Student: The site on this acylphosphatase from the Patescibacteria group is an exposed strand edge among charged and polar side chains. How does a minibinder compete with water there?

Target: MLKHINIKIYGNVQGVGFRQAIKAKADSLNITGYTRNIPNGSVYVESEGEEGNLNKLVEWCNDGPETAEVDSVKVEDGQIKEFDDFKAL

Starting binder: DEDDLEERFRDFVRRLRRRLRDFFDRLRERRRIRFTWRVSGDTARLIVRIFGPDGVRTFSFDPDEIRILD

In silico complex, binder last:
Amino acid sequence: MLKHINIKIYGNVQGVGFRQAIKAKADSLNITGYTRNIPNGSVYVESEGEEGNLNKLVEWCNDGPETAEVDSVKVEDGQIKEFDDFKAL
Amino acid sequence: DEDDLEERFRDFVRRLRRRLRDFFDRLRERRRIRFTWRVSGDTARLIVRIFGPDGVRTFSFDPDEIRILD
Repeated sequence: MLKHINIKIYGNVQGVGFRQAIKAKADSLNITGYTRNIPNGSVYVESEGEEGNLNKLVEWCNDGPETAEVDSVKVEDGQIKEFDDFKAL
Repeated sequence: DEDDLEERFRDFVRRLRRRLRDFFDRLRERRRIRFTWRVSGDTARLIVRIFGPDGVRTFSFDPDEIRILD
């Protein structure tokens, strides 16, 4: 069953390669959607895929790339948008 | 509103992380701690996971519990 979650990642998370790492992880898990920086310093993700793989993506986002310092992660259910691929914006 | 709740959540996470670090520092221990704010429909919960040698301890708080622990 296809599911959609929105993820917001707080911490020292911009300018550290996070979005490219998210794309690599999402592609490996067959997750579609996108990620972008938010002006308040956070990283935002919309992601669609199988629930187990979405959970793996969320768990990975709590760590992030080695250069990131993740304080917390917000996860919210969202409506299906049927993305074709995953883009780092 | 939602921006106000988000700021309270982030502020609470910062304060709780500091308190837990101080606690474990006094015990001469280190722990990895993860904070996830999960929102589903009309419900929201803060999930705190503390990783130790015996495994993971998980704590869950709703927004009212977070306000009380201020």

Tutor: Binder F35, W37 and V39 pair their backbones with target V73, V75 and D77, while the binder's first helix lies over target Y10 and S72. All structures and outcomes here are a model's predictions, plausible but unverified by measurement. Each trial swaps binder residues in the best design so far, our reference.

Student: In E6V+R34Q+W37Q+R38K, E6 and R34 start with salt bridges to target K8 and D63, while W37 and R38 touch target K74 and V75. Is this a downgrade?

Tutor: No, it is predicted to be a lateral move. Both bridges go, but Q34 hydrogen-bonds to target D63 and Q37 keeps the backbone pairing, which may be enough.

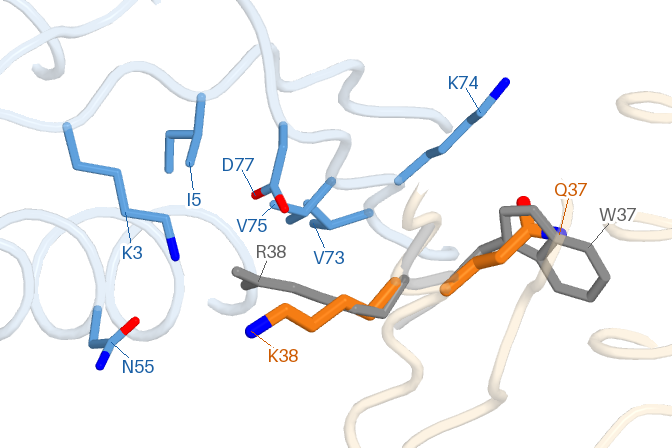
W37Q+R38K near target K74 and V75, with old side chains gray, new ones orange and target residues blue. Only one of the repeated predictions is pictured each time, with dashes for its possible hydrogen bonds; a bond that most other predictions lack is treated as absent in the text.

Student: How would you evaluate D4E+E29A, at helix positions with no lasting target contact?

Tutor: It probably underperforms the reference. No reliable docking emerges, and the contacts don't explain why.

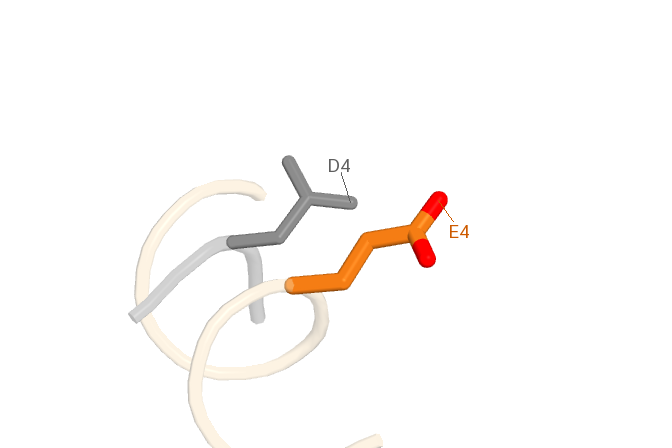
D4E, with no target residue close enough to draw.

Student: Does E2A+R32Q+R34D+F35Y cost us binding? E2 sits near target E76, both arginines bridge to target D63, and F35 rests on target S72.

Tutor: Yes, the predicted loss is large, and the binder's placement becomes uncertain. Removing both positive charges and putting a carboxylate beside target D63 plausibly turns attraction into repulsion, though no swap is isolated.

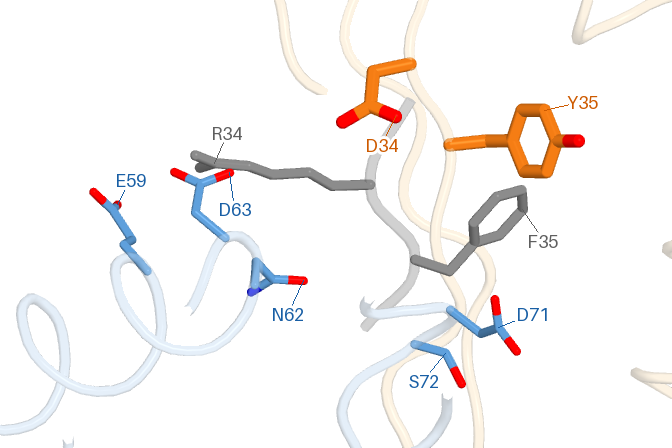
R34D+F35Y laid onto the earlier pose, near target N62, D63 and S72.

Student: Suppose the reference acquires R10D+R38K, replacing arginines that touch target Y10 and V75. Which way does binding move?

Tutor: Sharply downward, most likely, with no dependable pose. R38K is tolerated in the first trial, so suspicion falls on R10D: short aspartate may cover an aromatic ring poorly.

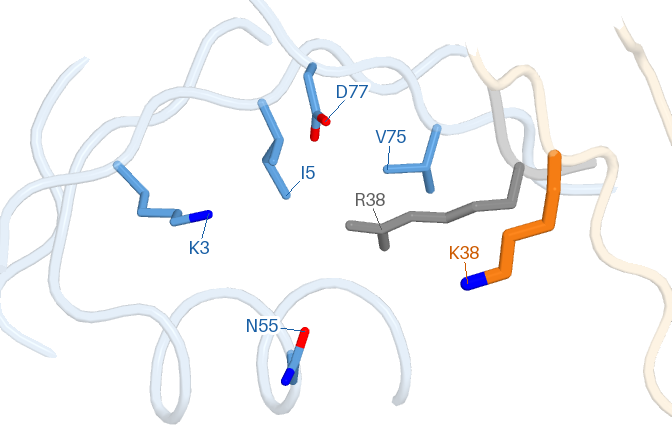
R38K near target N55, V75 and D77.

Student: Is R10E+F23L+G52T+I68L a downgrade? Of these, only R10 steadily touches the target, at its Y10.

Tutor: Yes, a predicted downgrade, and the docking is unresolved. An acid may again suit position 10 poorly, but the other swaps could disturb the fold.

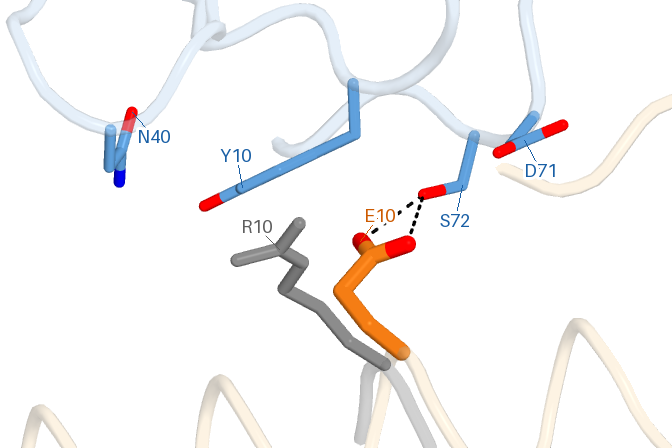
R10E near target Y10, D71 and S72.

Student: Evaluate R10W+R32H+R38Y. Those arginines meet target Y10, D63 and V75, respectively.

Tutor: It probably does worse than the reference. Without a trustworthy pose, I can only suggest that losing positive charge hurts against this rather acidic site.

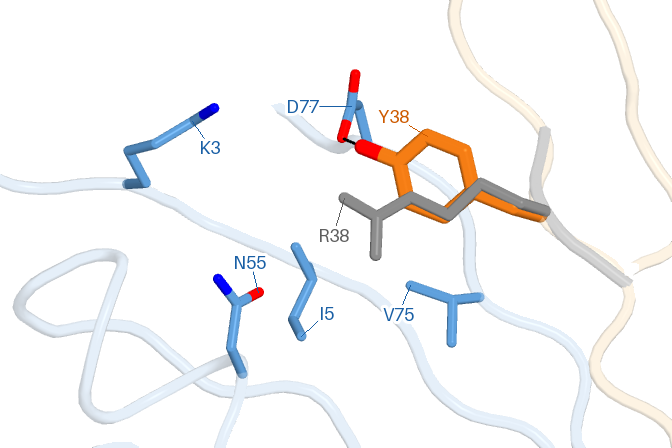
R38Y near target N55, V75 and D77.

Student: Does T36I+W37M+R38Y cost anything? Along the pairing strand, T36 grazes target N62, V73 and V75, while W37 and R38 lie against target K74 and V75.

Tutor: No, predicted binding holds. I36 settles against target V58 and N62, and M37 and Y38 keep the old contacts. Backbone pairing apparently accommodates varied side chains. The starting design remains our reference.

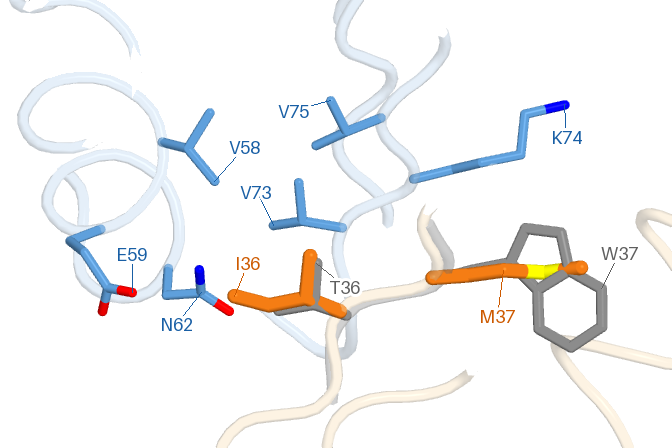
T36I+W37M near target V58, N62 and K74.

Student: Where would binding go with L20Y+R34H? Loop residue L20 has no regular target partner; R34 touches target N62 and bridges to target D63.

Tutor: Upward, most likely, making this the new reference. H34 keeps both partners, now hydrogen-bonding to target D63, and binder R17 gains a hydrogen bond to target V70's backbone. Y20 makes no steady contact but could act through the fold, so neither swap gets sole credit.

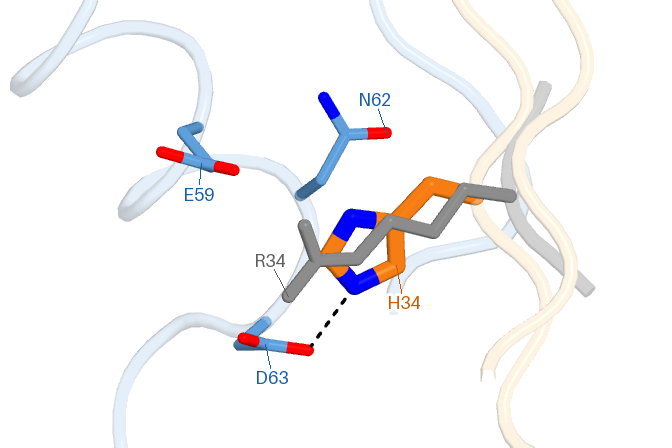
R34H near target E59, N62 and D63.

Student: Should H34T+R49N count as a downgrade? It replaces that histidine and a second-strand arginine bridging to target E59.

Tutor: No, the prediction is essentially level, so the reference stays. T34 still touches target N62, while the bonds to target D63 and E59 disappear, suggesting neither is essential.

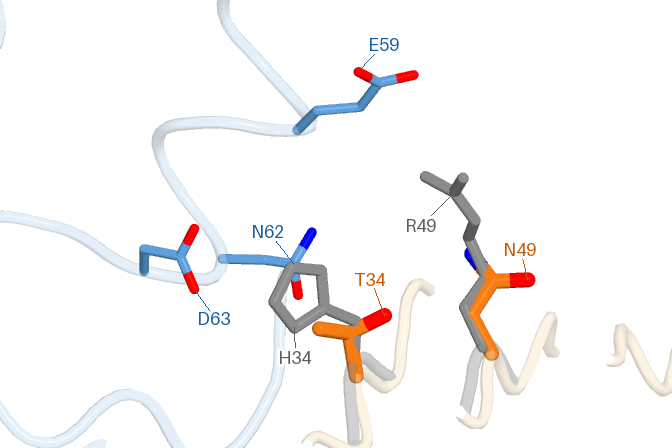
H34T+R49N near target E59, N62 and D63.

Student: How does E2D+D3E+F9W+D62A compare? E2 is near like-charged target E76, F9 touches target S72, and the others lack steady contacts.

Tutor: It probably outperforms the reference, and replaces it. None of the new side chains consistently touches the target. Less repulsion from target E76 is one possible reason.

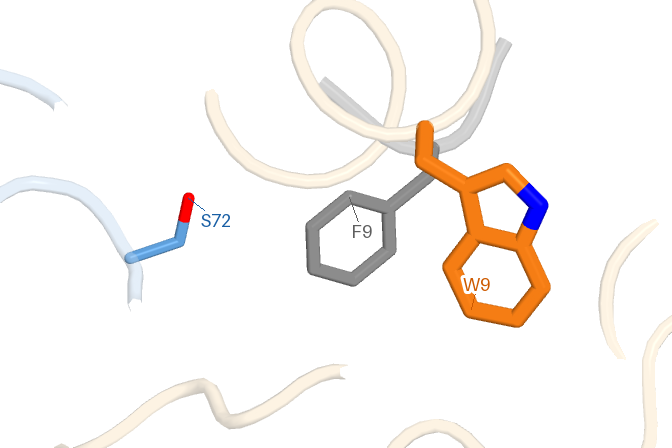
F9W near target S72.

Student: Is there a cost to H34S+W37Y? H34 contacts target N62 and D63; W37 pairs with the target strand and leans on its K74.

Tutor: Yes, binding is predicted to drop. Y37 preserves the contacts, while S34 loses target D63. Threonine loses that partner without evident cost, though, so this explanation is incomplete.

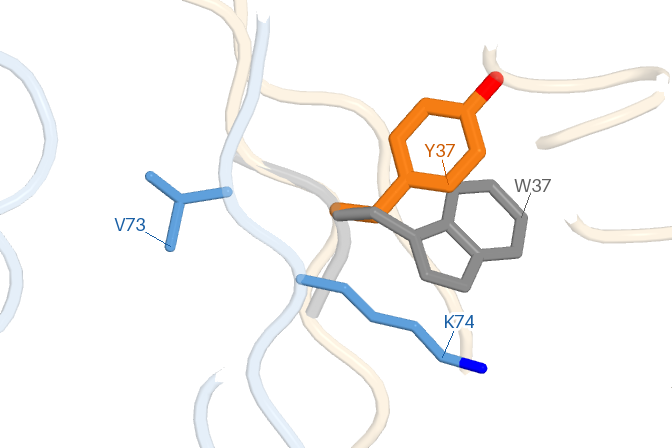
W37Y near target V73 and K74.

Student: If we add R31K+F51E+R67A, all at positions without steady target contacts, where does binding head?

Tutor: Downward, most likely, although K31 reaches target D63's backbone. Replacing phenylalanine with a charge in the binder's second strand may weaken its fold.

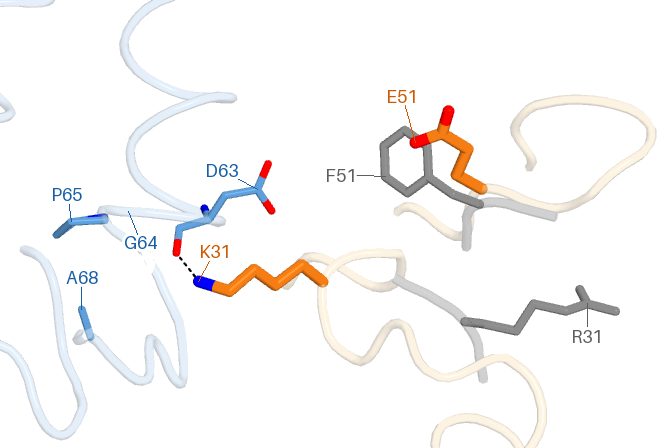
R31K+F51E near target D63 and P65, with the old binder laid onto the new pose.

Student: Is F12I+F23E+R31K a downgrade? These helix and loop residues also lack regular target partners.

Tutor: Yes, by prediction. K31 bonds to the backbone of target D63 and P65, but binder E6, V13 and R17 lose contacts with target Y10, S72 and D71. Perhaps the phenylalanines help position the first helix.

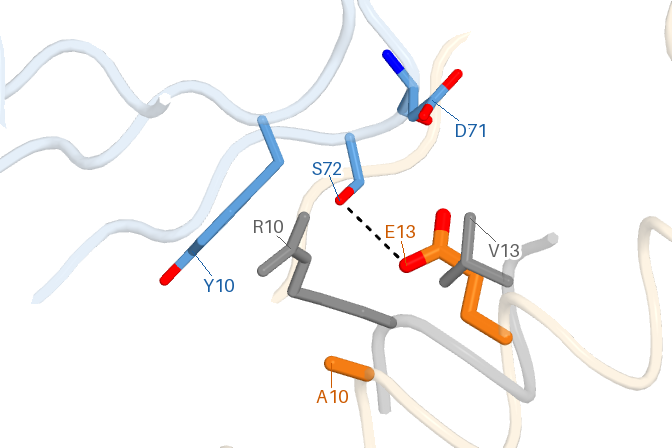
R10A+V13E near target Y10, D71 and S72.

Student: Take R10A+V13E as a separate trial, one that precedes F12I+F23E+R31K and shares its reference. R10 and V13 rest on target Y10 and S72. How does it fare?

Tutor: It probably falls far below the reference, with no settled docking. Alanine offers less surface for packing, and E13 may be repelled by target D71. Either could matter. F12I+F23E+R31K, by contrast, retains a pose.

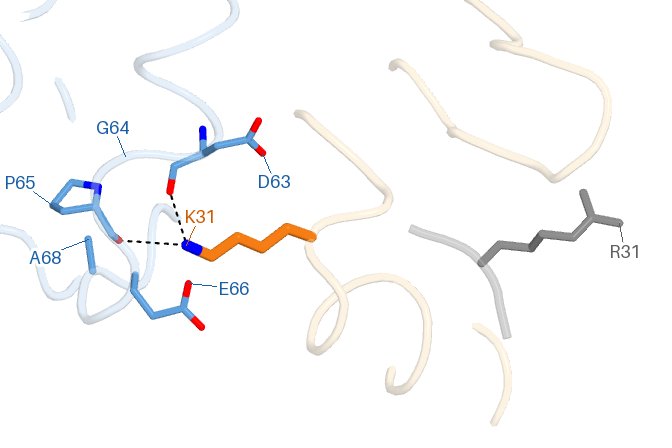
R31K near target D63 and P65, with the old binder laid onto the new pose.

Student: Does R17W+H34S+T36L cost binding? The old residues hydrogen-bond to the target at D71's backbone, D63 and N62, respectively.

Tutor: Yes, a large loss is expected, and no convincing pose remains. Greasy replacements may leave polar target groups unsatisfied, although isoleucine is tolerated at position 36 earlier.

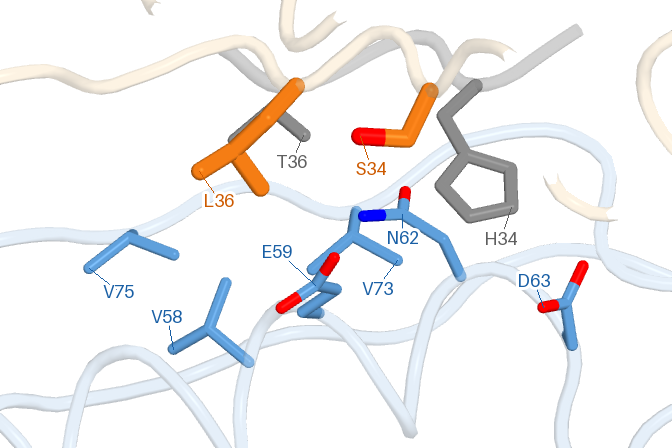
H34S+T36L near target V58, N62 and D63.

Student: Which way would R8L+R21P+D22G move binding? R8 is in the first helix, the others in the following loop, and none steadily contacts the target.

Tutor: Strongly upward, most likely, and this becomes the reference. The new residues make no steady contacts either, but the binder shifts. Its D2 now bridges to target K8 and K74, its E6 loses bonds to target K8 and Y10, and its R10 leaves target Y10. Rigid proline and flexible glycine may reshape the turn, though leucine could contribute.

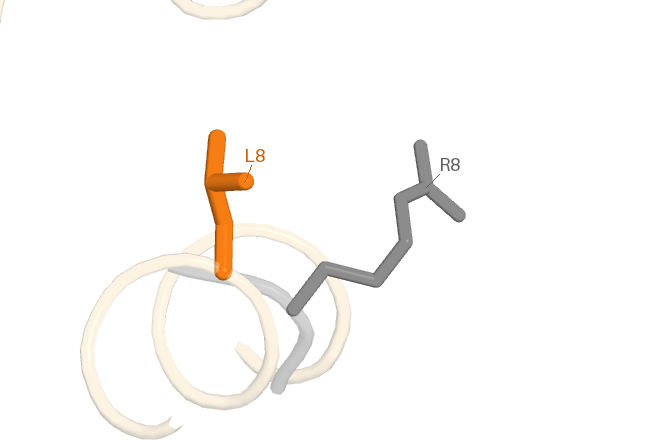
R8L, with no target residue close enough to draw.

Student: Would W9P+R28I be a downgrade? W9 now lies against target D71 and S72, and R28, in the second helix, bridges to target D71.

Tutor: Yes, a large predicted one. P9 meets target Y10, S72 and K74, and I28 touches target E69. The bridge to target D71 goes, and binder E6 takes over the lysine bridges from D2. Proline may distort the helix, compounding the lost charge pair.

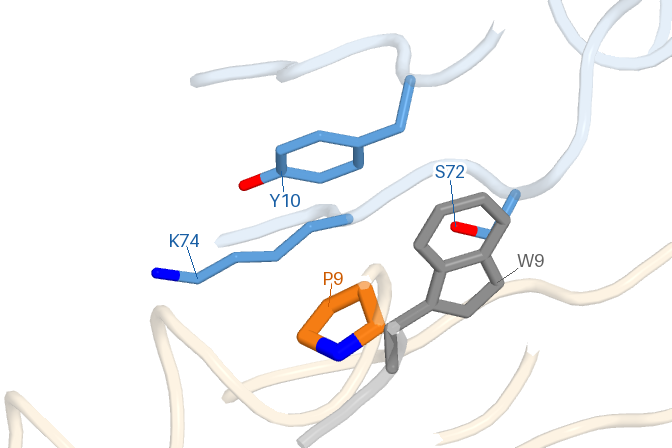
W9P near target Y10, S72 and K74, with the old binder laid onto the new pose.

Student: Evaluate E6L+R28Q+R31K+H34F. E6 hydrogen-bonds to target S72, R28 bridges to target D71, and H34 bonds to target D63. R31 bonds to the backbone of target D63, G64, P65, E66 and A68.

Tutor: It probably underperforms the reference. L6 and F34 keep packing but lose their hydrogen bonds, and Q28 disengages. K31 bridges to target D63 but holds the backbone only at target D63 and P65. Lysine may poorly replace arginine's broad array of donors, though the swaps aren't separated.

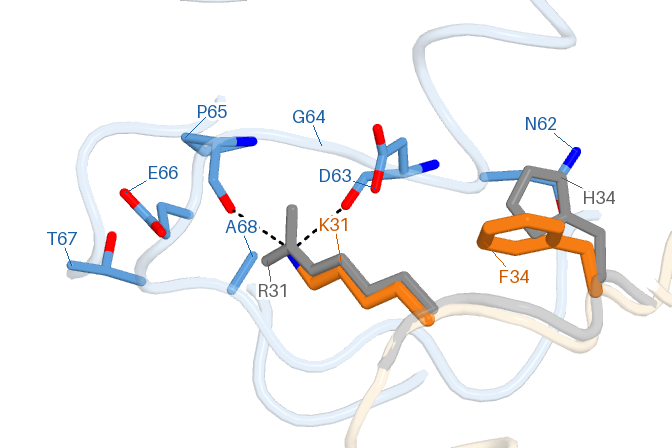
R31K+H34F near target N62, D63, P65 and A68.

Student: Which design comes out best, and what does this target want?

Tutor: The best carries L20Y+R34H, E2D+D3E+F9W+D62A and R8L+R21P+D22G. It is predicted to be far better than the start, with a confidently modelled interface.

Its sequence: DDEDLEELWRDFVRRLRRRYPGFFDRLRERRRIHFTWRVSGDTARLIVRIFGPDGVRTFSFAPDEIRILD

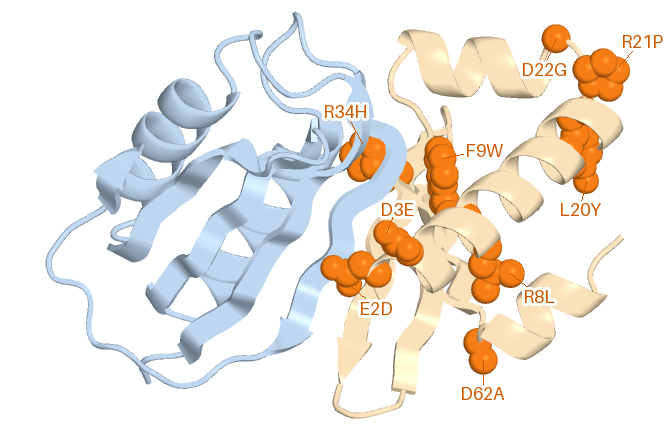
The final complex, with the target pale blue, the binder pale orange and side chains changed from the start as orange spheres.

Tutor: The predictions favor a binder strand whose positions 35, 37 and 39 pair with the backbone of target V73 and V75, with side-chain latitude at 36 to 38. Around it, they favor an acid at 2 for target K8 and K74, a hydrogen-bonding group at 6 for target S72, and an aromatic at 9. Arginine suits 28, facing target D71, and 31, facing the target loop's backbone. Histidine suits 34, beside target N62 and D63. Positions outside the interface, including the loop after the first helix, also deserve attention.

They disfavor combinations that put acids at binder positions 10, 13 or 34, charges in place of binder F23 or F51, or proline inside the first helix, and those that strip several hydrogen bonds at once. Because the swaps come in groups, each single-position preference remains an inference.